Side-chain variants of a nanobody directed at the RNA polymerase subunit sigma-70

The target was this sequence from the RNA polymerase subunit sigma-70 of Bacillota: MRGDYEILTRLRDRDQAALETAIRRYSGYVAAVVKKTLGDDCARQDIEELTADAFVALWANAGKLRDDSDLKYWLAIVVRNASLRRRQKSVSTVPLEENLVFDRTPATQAEKRERIRQVREAVDGLEPVDREIFLRHYFWHQPVQQIAREMDKNSSAIKSRLARGREKLRKILLKEDCPI

The starting binder was a nanobody (VHH) of 126 residues: EVQLLESGGGLVQPGGSLRLSCAASGFLFLLSYMSWVRQAPGKGPEWVSGISFFGRSTYYADSVQGRFTISRDNSKNTLYLQMNSLRAEDTAVYYCARHKRYGRVPPGSLDGIESRGQGTLVTVSS

Here is the predicted structure of the unmutated complex.
């Protein structure tokens, strides 16, 4: 994204003006992702809190992001996962990390961030096409038909790639957490 | 370390106006819920006003609604309280307060205040 590299570089230098720039540029989008994930009747304070948490995460993790990171996309993944946890009800798409991990729920914010990092690293190990399909479906809640249309593929191909990707991630994450 | 430094207090006649400022440092002011709390002589603390992150939502105690205006300047890390139509009952030490970022902070609650400054005295007297 144009300008994201400059913002990221300044964030690594602990320049708070860069954080303000990122918020001005992306907070409306991030808030929309929160509202979509929580539902139209969600409380305004929940939207504000989850939006703020996403930018706190950006501030804390700027040094770990690649130079070519898409900040808009990165923020969307972070805030959507946090919003699903806040919602507390079954979601139409269960968060990927909950589908793939069989042991206990993280007890702290730090443990939650590490769990998300592990899942993201495993997703990064997928082929580029499979990685994009996976992120669109599980992190953005796009239905298979929309993914197929936007990526110029048929729905059957999308479903097949999702199934294979889930099994691959499950094997990777089970080896890391619980070698059974 | 978190620092909150209030200023702008003083002696003013009833019906007068004052503008309080709070200079903030040592935390992400831009992403913090901020409030003003006051304490009159011999009384417990009273929440006065609050402002959400980015300044989109403002909240006021019934006793100050319509007379006080909370605002923030995120580029200067500064919180403000414009106090108009002051009354003797407004005499108090006014504190700038920072709330926990991860918790939901209901309007009017003193719960969740993580830090506050040393305060600035406002005296409203004839």
């Amino acid at each position: 994204m144009r300008g994201d590299y400059e913002i990221l570089t300044r964030l690594r230098d602990r320049d708070q003006a860069a954080l303000e720039t990122a918020i001005r540029r992306y907070s409306g989008y991030v808030a929309a992702v929160v509202k979509k994930t929580l539902g139209d009747d969600c409380a305004r304070q929940d939207i504000e809190e989850l939006t703020a948490d996403a930018f706190v995460a950006l501030w804390a993790n700027a040094g770990k992001l690649r130079d070519d990171s898409d900040l808009k996309y990165w923020l969307a993944i972070v805030v959507r996962n946090a919003s699903l946890r806040r919602r507390q009800k079954s979601v139409s798409t269960v968060p990927l990390e909950e589908n793939l991990v069989f042991d206990r729920t993280p007890a702290t914010q730090a443990e939650k961030r590490e769990r998300i990092r592990q899942v993201r690293e495993a997703v990064d190990g997928l082929e580029p096409v499979d990685r994009e399909i996976f992120l669109r479906h599980y992190f953005w809640h796009q239905p298979v038909q929309q993914i197929a249309r936007e990526m110029d593929k048929n729905s059957s191909a999308i479903k097949s790639r999702l199934a294979r990707g889930r099994e691959k991630l499950r094997k990777i994450l089970l080896k890391e957490d619980c070698p059974i | 370390e978190v620092q909150l430094l209030e200023s702008g207090g003083g002696l003013v006649q009833p019906g007068g106006s004052l503008r309080l400022s709070c200079a903030a440092s040592g935390f992400l002011f831009l992403l913090s819920y901020m409030s003003w709390v006051r304490q009159a002589p011999g009384k417990g603390p009273e929440w006065v006003s609050g402002i959400s992150f980015f300044g989109r939502s403002t909240y006021y105690a019934d006793s100050v609604q319509g007379r006080f205006t909370i605002s923030r300047d995120n580029s200067k890390n500064t919180l403000y309280l414009q106090m108009n139509s002051l009354r003797a009952e407004d005499t108090a030490v006014y504190y700038c307060a920072r709330h926990k970022r991860y918790g939901r902070v209901p309007p009017g609650s003193l719960d969740g205040i993580e830090s506050r400054g040393q305060g600035t005295l406002v005296t409203v007297s004839s």

The modelled site lay on helices of the target. It comprised the nonpolar residues Leu19, Ile23, Ala52, Phe55, Val56 and Trp59, the acidic residues Glu20, Glu48, Glu49 and Asp53, the neutral polar residues Gln16, Ser27, Gln45 and Thr51, and the basic Arg44. Residues were numbered sequentially along each chain, without an antibody numbering scheme. All mutations were in the binder, and each variant was compared with its parent, the best design at that point. All structures and binding outcomes were computational predictions, and none was measured.

Phe53Leu, in the second complementarity-determining region (CDR2), lowered the predicted affinity. Neither the starting design nor this variant could be placed reliably on the target, so no particular contact could be held responsible. Leucine kept the position hydrophobic, which suggested that the size or aromatic ring of phenylalanine mattered.

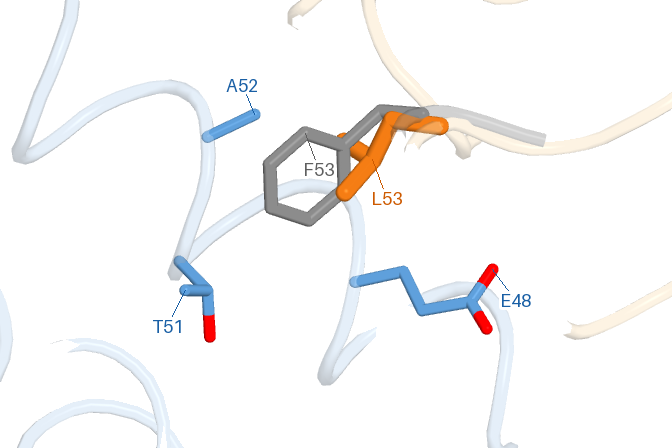
The Phe53Leu mutation, with the old side chain in gray, the new one in orange, and target residues Glu48, Thr51 and Ala52 in blue. Only one of the repeated predictions is pictured each time, with dashes for its possible hydrogen bonds; a bond that most other predictions lack is treated as absent in the text.

Leu28Phe, in CDR1, also gave a lower predicted affinity. A branched aliphatic side chain became a larger, flat ring, but the binding geometry remained uncertain and offered no structural explanation.

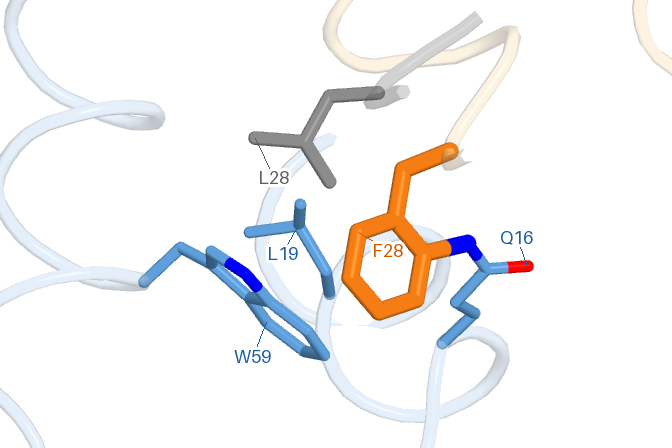
Leu28Phe with target residues Gln16, Leu19 and Trp59.

With Phe53Lys, predicted affinity was again lower than that of the starting design. There was still no dependable model of the complex. However, both a nonpolar chain and a flexible, positively charged one had now fared worse than phenylalanine, consistent with a preference for an aromatic residue at position 53.

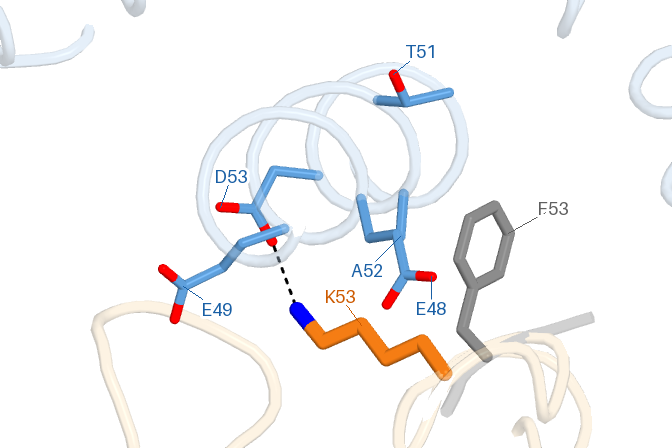
Phe53Lys with target residues Glu48, Glu49, Thr51, Ala52 and Asp53.

The CDR2 pair Ser57Trp + Tyr59Gln left predicted affinity essentially unchanged and was not retained. It added an aromatic ring at one position and removed one at the other. With the binder's orientation unresolved, two neutral mutations could not be distinguished from two opposing effects.

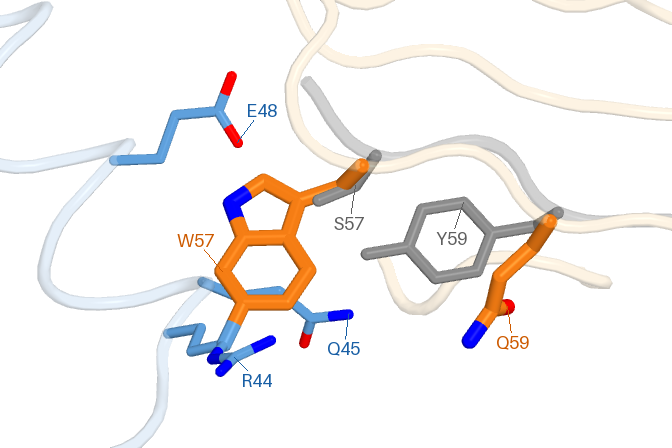
Ser57Trp + Tyr59Gln with target residues Arg44, Gln45 and Glu48.

Leu30Phe, in CDR1, reduced the predicted affinity. As at position 28, leucine was preferred to the bulkier ring, although the modelled complex was too uncertain to show why.

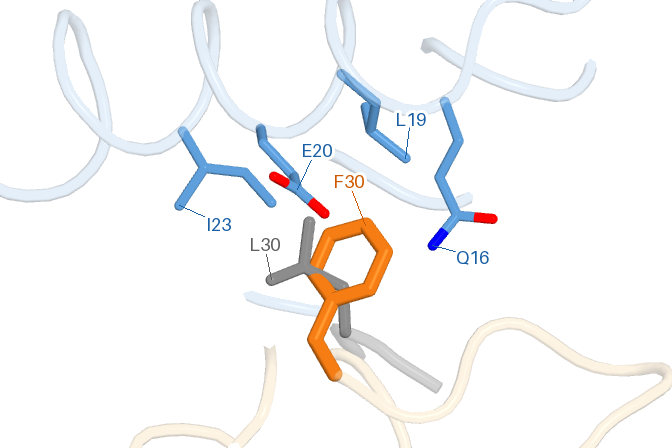
Leu30Phe with target residues Gln16, Leu19, Glu20 and Ile23.

For Tyr33Asp + Ser52Asp, spanning CDR1 and CDR2, the predicted affinity was lower. The added carboxylates might have been repelled by the acidic residues of the site. This was an inference from charge alone, since neither design had a well-defined binding mode, and the two mutations were not tested separately.

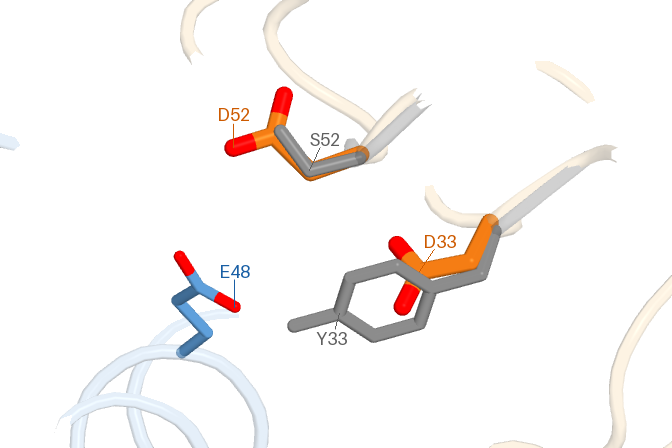
Tyr33Asp + Ser52Asp with target residue Glu48, the old binder superimposed on the new pose.

Arg104Ser, in CDR3, raised the predicted affinity, and this variant became the parent. The binder could now be positioned on the target, yet Ser104 itself made no persistent contact, so direct interactions did not explain the gain. The long arginine side chain may have hindered the approach of the loop. Although the site was largely acidic, a positive charge evidently did not suit every position.

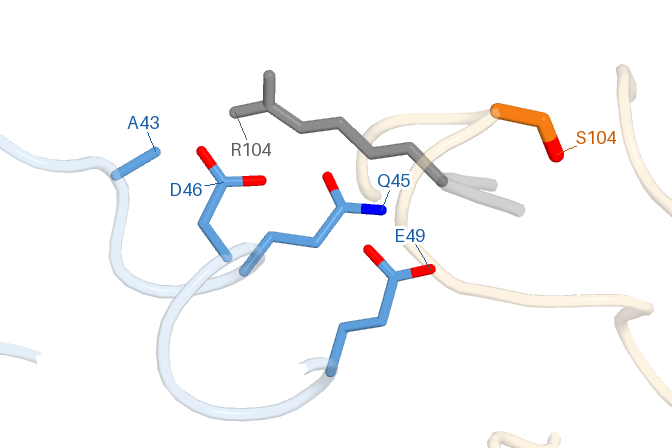
Arg104Ser with target residues Ala43, Gln45, Asp46 and Glu49.

On this background, Phe53Trp + Phe54Leu gave a higher predicted affinity, and both mutations were carried forward. Phe53 had rested against target residues Glu48, Thr51 and Ala52. The larger indole of Trp53 kept these contacts, extended to Ile23 and Phe55, and the residue formed a hydrogen bond with Glu48. Position 54 lost contact: phenylalanine had lain against the target's Glu20, Ile23 and Arg24, whereas leucine only grazed Ile23 and Ser27.

Elsewhere, binder Ser57 gained a hydrogen bond to target Glu48, while binder Arg101 and Ser104 settled against Glu49 and Gln45, respectively. Binder Leu28 lost its contact with Leu19, and binder Arg56 lost both its hydrogen bond to Ser27 and its packing against Glu48. The wider reach of tryptophan across nonpolar surface was a plausible source of the gain, but this variant could not separate it from the effect of Leu54.

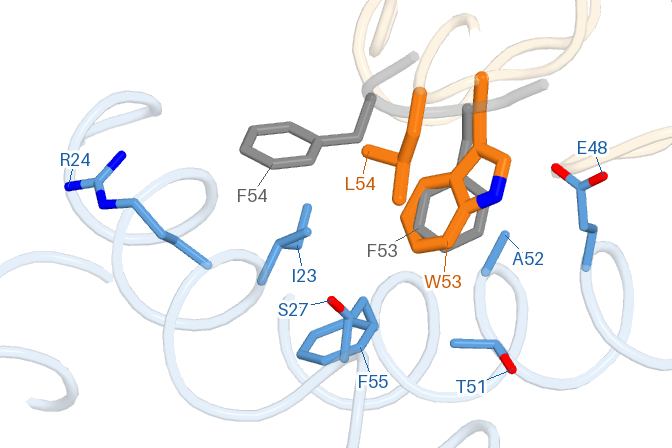
Phe53Trp + Phe54Leu with target residues Ile23, Arg24, Ser27, Glu48, Thr51, Ala52 and Phe55.

Tyr33Gly, in CDR1, increased the predicted affinity and was incorporated into the parent. Neither tyrosine nor glycine engaged the target consistently, so the effect was presumably indirect. Binder Ser104 shifted from target Glu48 to Glu49, where it both packed and formed a hydrogen bond, while Trp53 gave up its hydrogen bond and packing with Glu48. Removing a large ring and freeing the backbone may have allowed the neighbouring loops to sit differently. The result also suggested that the polar contact of Trp53 was dispensable.

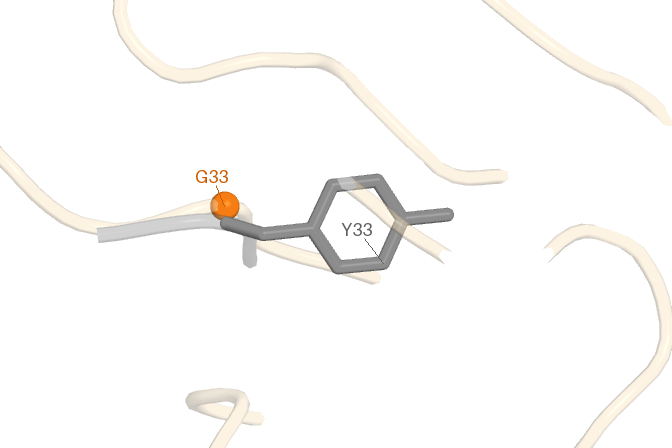
Tyr33Gly, with no target residue near enough to be drawn.

Leu30Val + Leu31Met produced a much lower predicted affinity. In the parent, Leu30 lay against target Leu19 and Ile23, and Leu31 against Leu19, Phe55 and Val56. The shorter Val30 reached only Ile23. Met31 kept Leu19 and Phe55 and added Ile23 and Ala52, but lost Val56, while binder Leu28 regained contact with Leu19. Since both replacements were hydrophobic, this surface appeared sensitive to side-chain shape, and the new contacts did not ensure a better fit. The loss could not be assigned to either mutation alone.

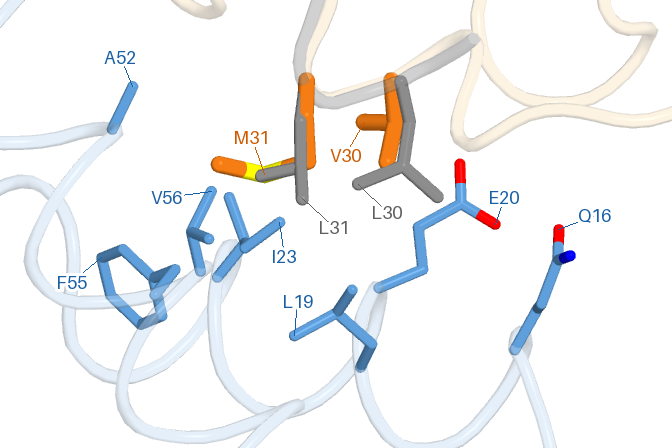
Leu30Val + Leu31Met with target residues Gln16, Leu19, Glu20, Ile23, Ala52, Phe55 and Val56.

Pro107Ser, in CDR3, lowered the predicted affinity. Proline had only brushed target Gln45, and serine made no lasting contact. The changes extended further, however: binder Ser104 lost its packing against Gln45 and Trp53 lost Phe55, while binder Leu31 exchanged Leu19 for Ile23 and Ala52, and Leu28 picked up Leu19. Because its ring restricts the backbone, Pro107 may have contributed mainly by shaping the loop.

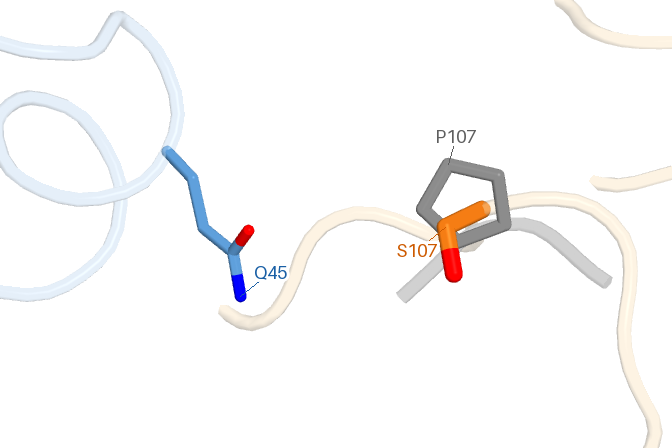
Pro107Ser with target residue Gln45.

At the adjacent position, Pro106Ser left the predicted affinity about the same, and the parent was kept. Both side chains made only marginal contact with target Gln45, and the other contacts were undisturbed. The two neighbouring prolines thus differed in their tolerance of the same substitution.

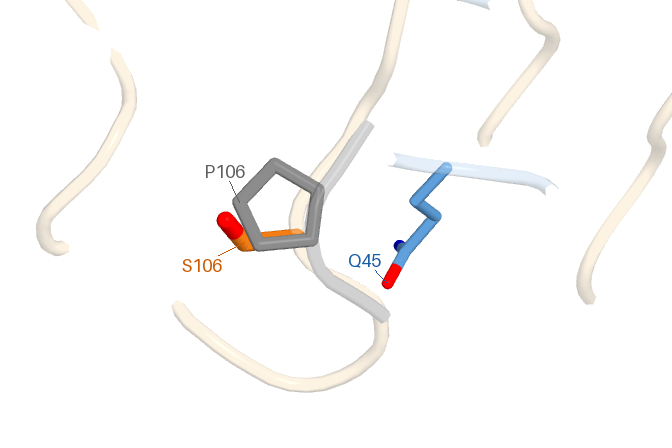
Pro106Ser with target residue Gln45.

Arg101Tyr, also in CDR3, lowered the predicted affinity sharply. Arg101 had packed against target Glu49 and formed a salt bridge with it, whereas the neutral tyrosine scarcely reached that residue. No other contacts changed, which made loss of the charge pair and its associated packing the likeliest cause. Arginine was therefore favored here, where it had a defined acidic partner, although it had been disfavored at position 104.

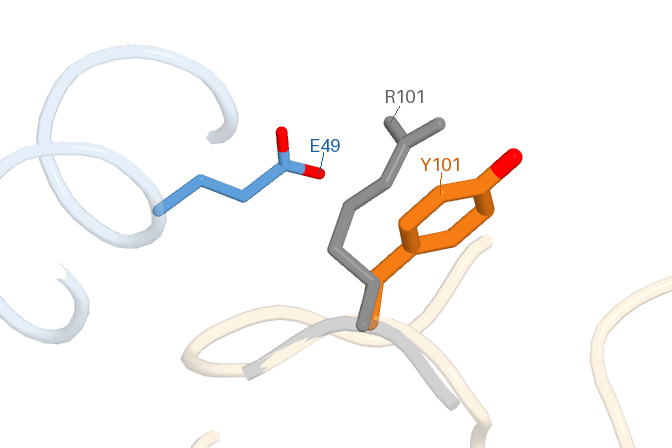
Arg101Tyr with target residue Glu49.

With Leu30His + Ser57Gly, predicted affinity was far lower than that of the parent. The more polar His30 left target Leu19 and Ile23 and lay against Glu20, while binder Leu31 gained contact with Ile23. Gly57, which has no hydroxyl group, lost the hydrogen bond to target Glu48 and made only glancing contact with Arg44. The variant thus gave up hydrophobic packing and a polar interaction together, and either or both could have accounted for the decline.

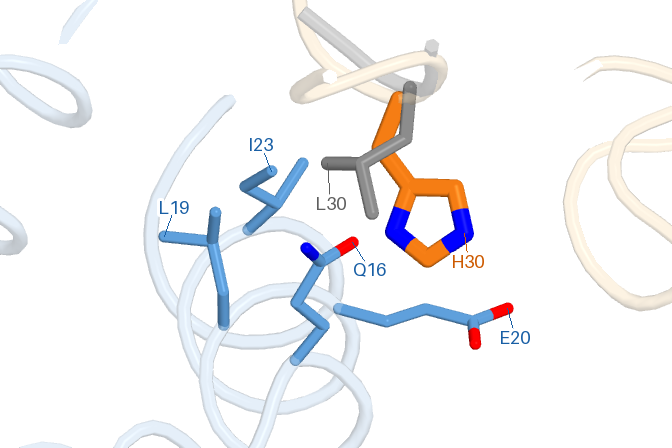
Leu30His with target residues Gln16, Leu19, Glu20 and Ile23.

Trp53Tyr resulted in a lower predicted affinity. Tryptophan had spanned target Ile23, Thr51, Ala52 and Phe55, but tyrosine packed only against Glu48 and Ala52. Binder Leu31 gained contacts with Ile23 and Ala52, while target Glu49 lost its packing with Arg101 and its hydrogen bond with Ser104. This single mutation indicated that aromatic character alone was insufficient, probably because the fused rings of tryptophan were needed to cover the nonpolar patch.

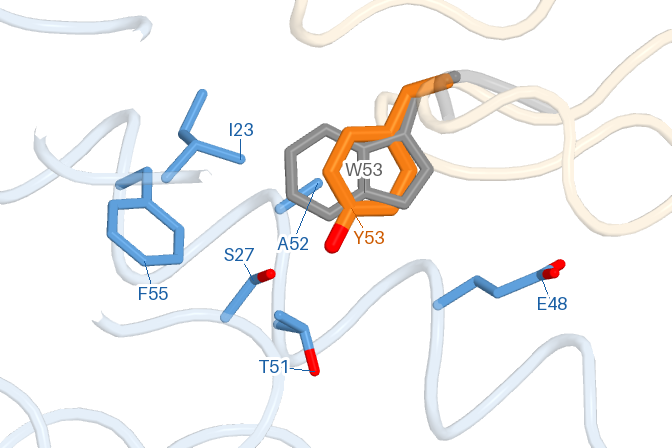
Trp53Tyr with target residues Ile23, Ser27, Glu48, Thr51, Ala52 and Phe55.

Trp53Leu + Pro106Met caused a large drop in predicted affinity. Of the target residues covered by tryptophan, Leu53 retained only Ala52. Met106 packed against target Gln45, while Ser104 ceased to do so. Binder Leu31 and Leu54 closed onto Ile23, and Arg56 formed a hydrogen bond to target Ser27, but these additions did not compensate. Given the other results at position 53 and the tolerance of serine at 106, loss of the indole was the more probable cause, although a cost from methionine was not excluded.

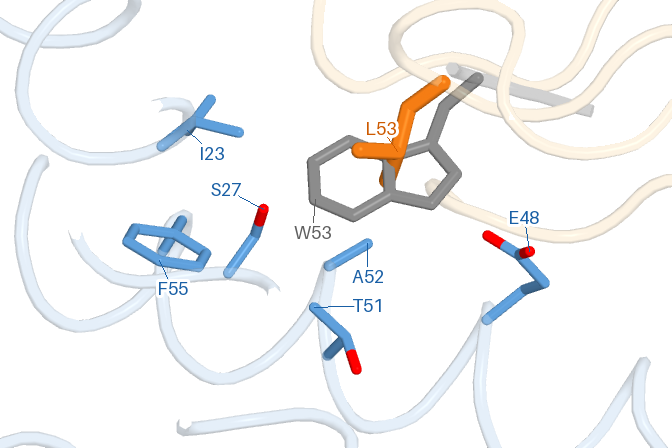
Trp53Leu with target residues Ile23, Ser27, Glu48, Thr51, Ala52 and Phe55.

For Pro107Leu, the predicted affinity was lower. Leucine, like proline, touched target Gln45 only lightly, so the contacts did not account for the difference. That both a small polar residue and a larger nonpolar one fell short supported a conformational role for Pro107.

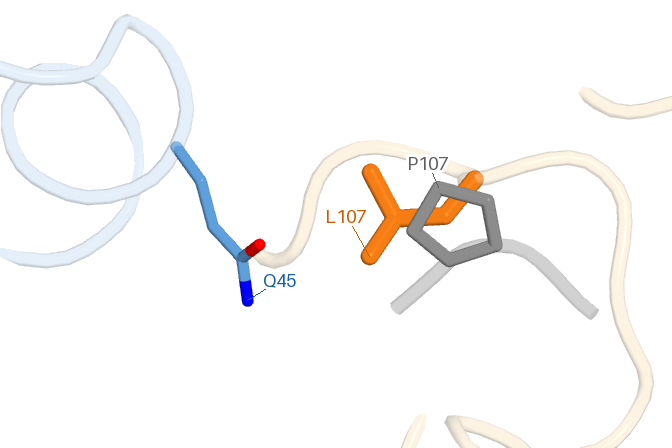
Pro107Leu with target residue Gln45.

The best design overall carried Tyr33Gly + Phe53Trp + Phe54Leu + Arg104Ser. Its predicted affinity was much higher than that of the starting design, and its interface was modelled with moderate confidence.

Its sequence was: EVQLLESGGGLVQPGGSLRLSCAASGFLFLLSGMSWVRQAPGKGPEWVSGISWLGRSTYYADSVQGRFTISRDNSKNTLYLQMNSLRAEDTAVYYCARHKRYGSVPPGSLDGIESRGQGTLVTVSS

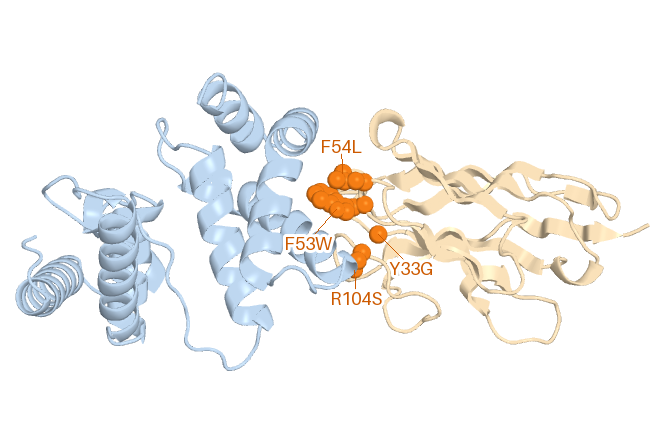
The final complex, with the target in pale blue, the binder in pale orange, and the side chains that differ from the starting design as orange spheres.

Taken together, the predictions favored a binder that covered the nonpolar part of the site with closely fitting side chains. Tryptophan was preferred at binder position 53, where it spanned target Ile23, Thr51, Ala52 and Phe55. The CDR1 leucines extended this cover, with Leu28 against target Gln16 and Trp59, Leu30 against Leu19 and Ile23, and Leu31 against Leu19, Phe55 and Val56. Binder Tyr102, which was never varied, also lay against Val56.

On the polar side, the predictions favored arginine at position 101, paired with target Glu49, together with small hydrogen-bonding residues: Ser52 and Ser57 for Glu48, and Ser104 for Glu49. The backbone of binder Val105 added a hydrogen bond to Gln45. Glycine at 33 and proline at 107 were preferred despite little or no direct contact, possibly for their influence on loop shape, whereas position 106 tolerated serine. The models disfavored smaller or charged residues at 53, phenylalanine at 28 or 30, arginine at 104, and replacement of Arg101 or Pro107. On the evidence of paired mutations only, they also disfavored reshaping Leu30 and Leu31 together, combining histidine at 30 with glycine at 57, and placing aspartates at 33 and 52.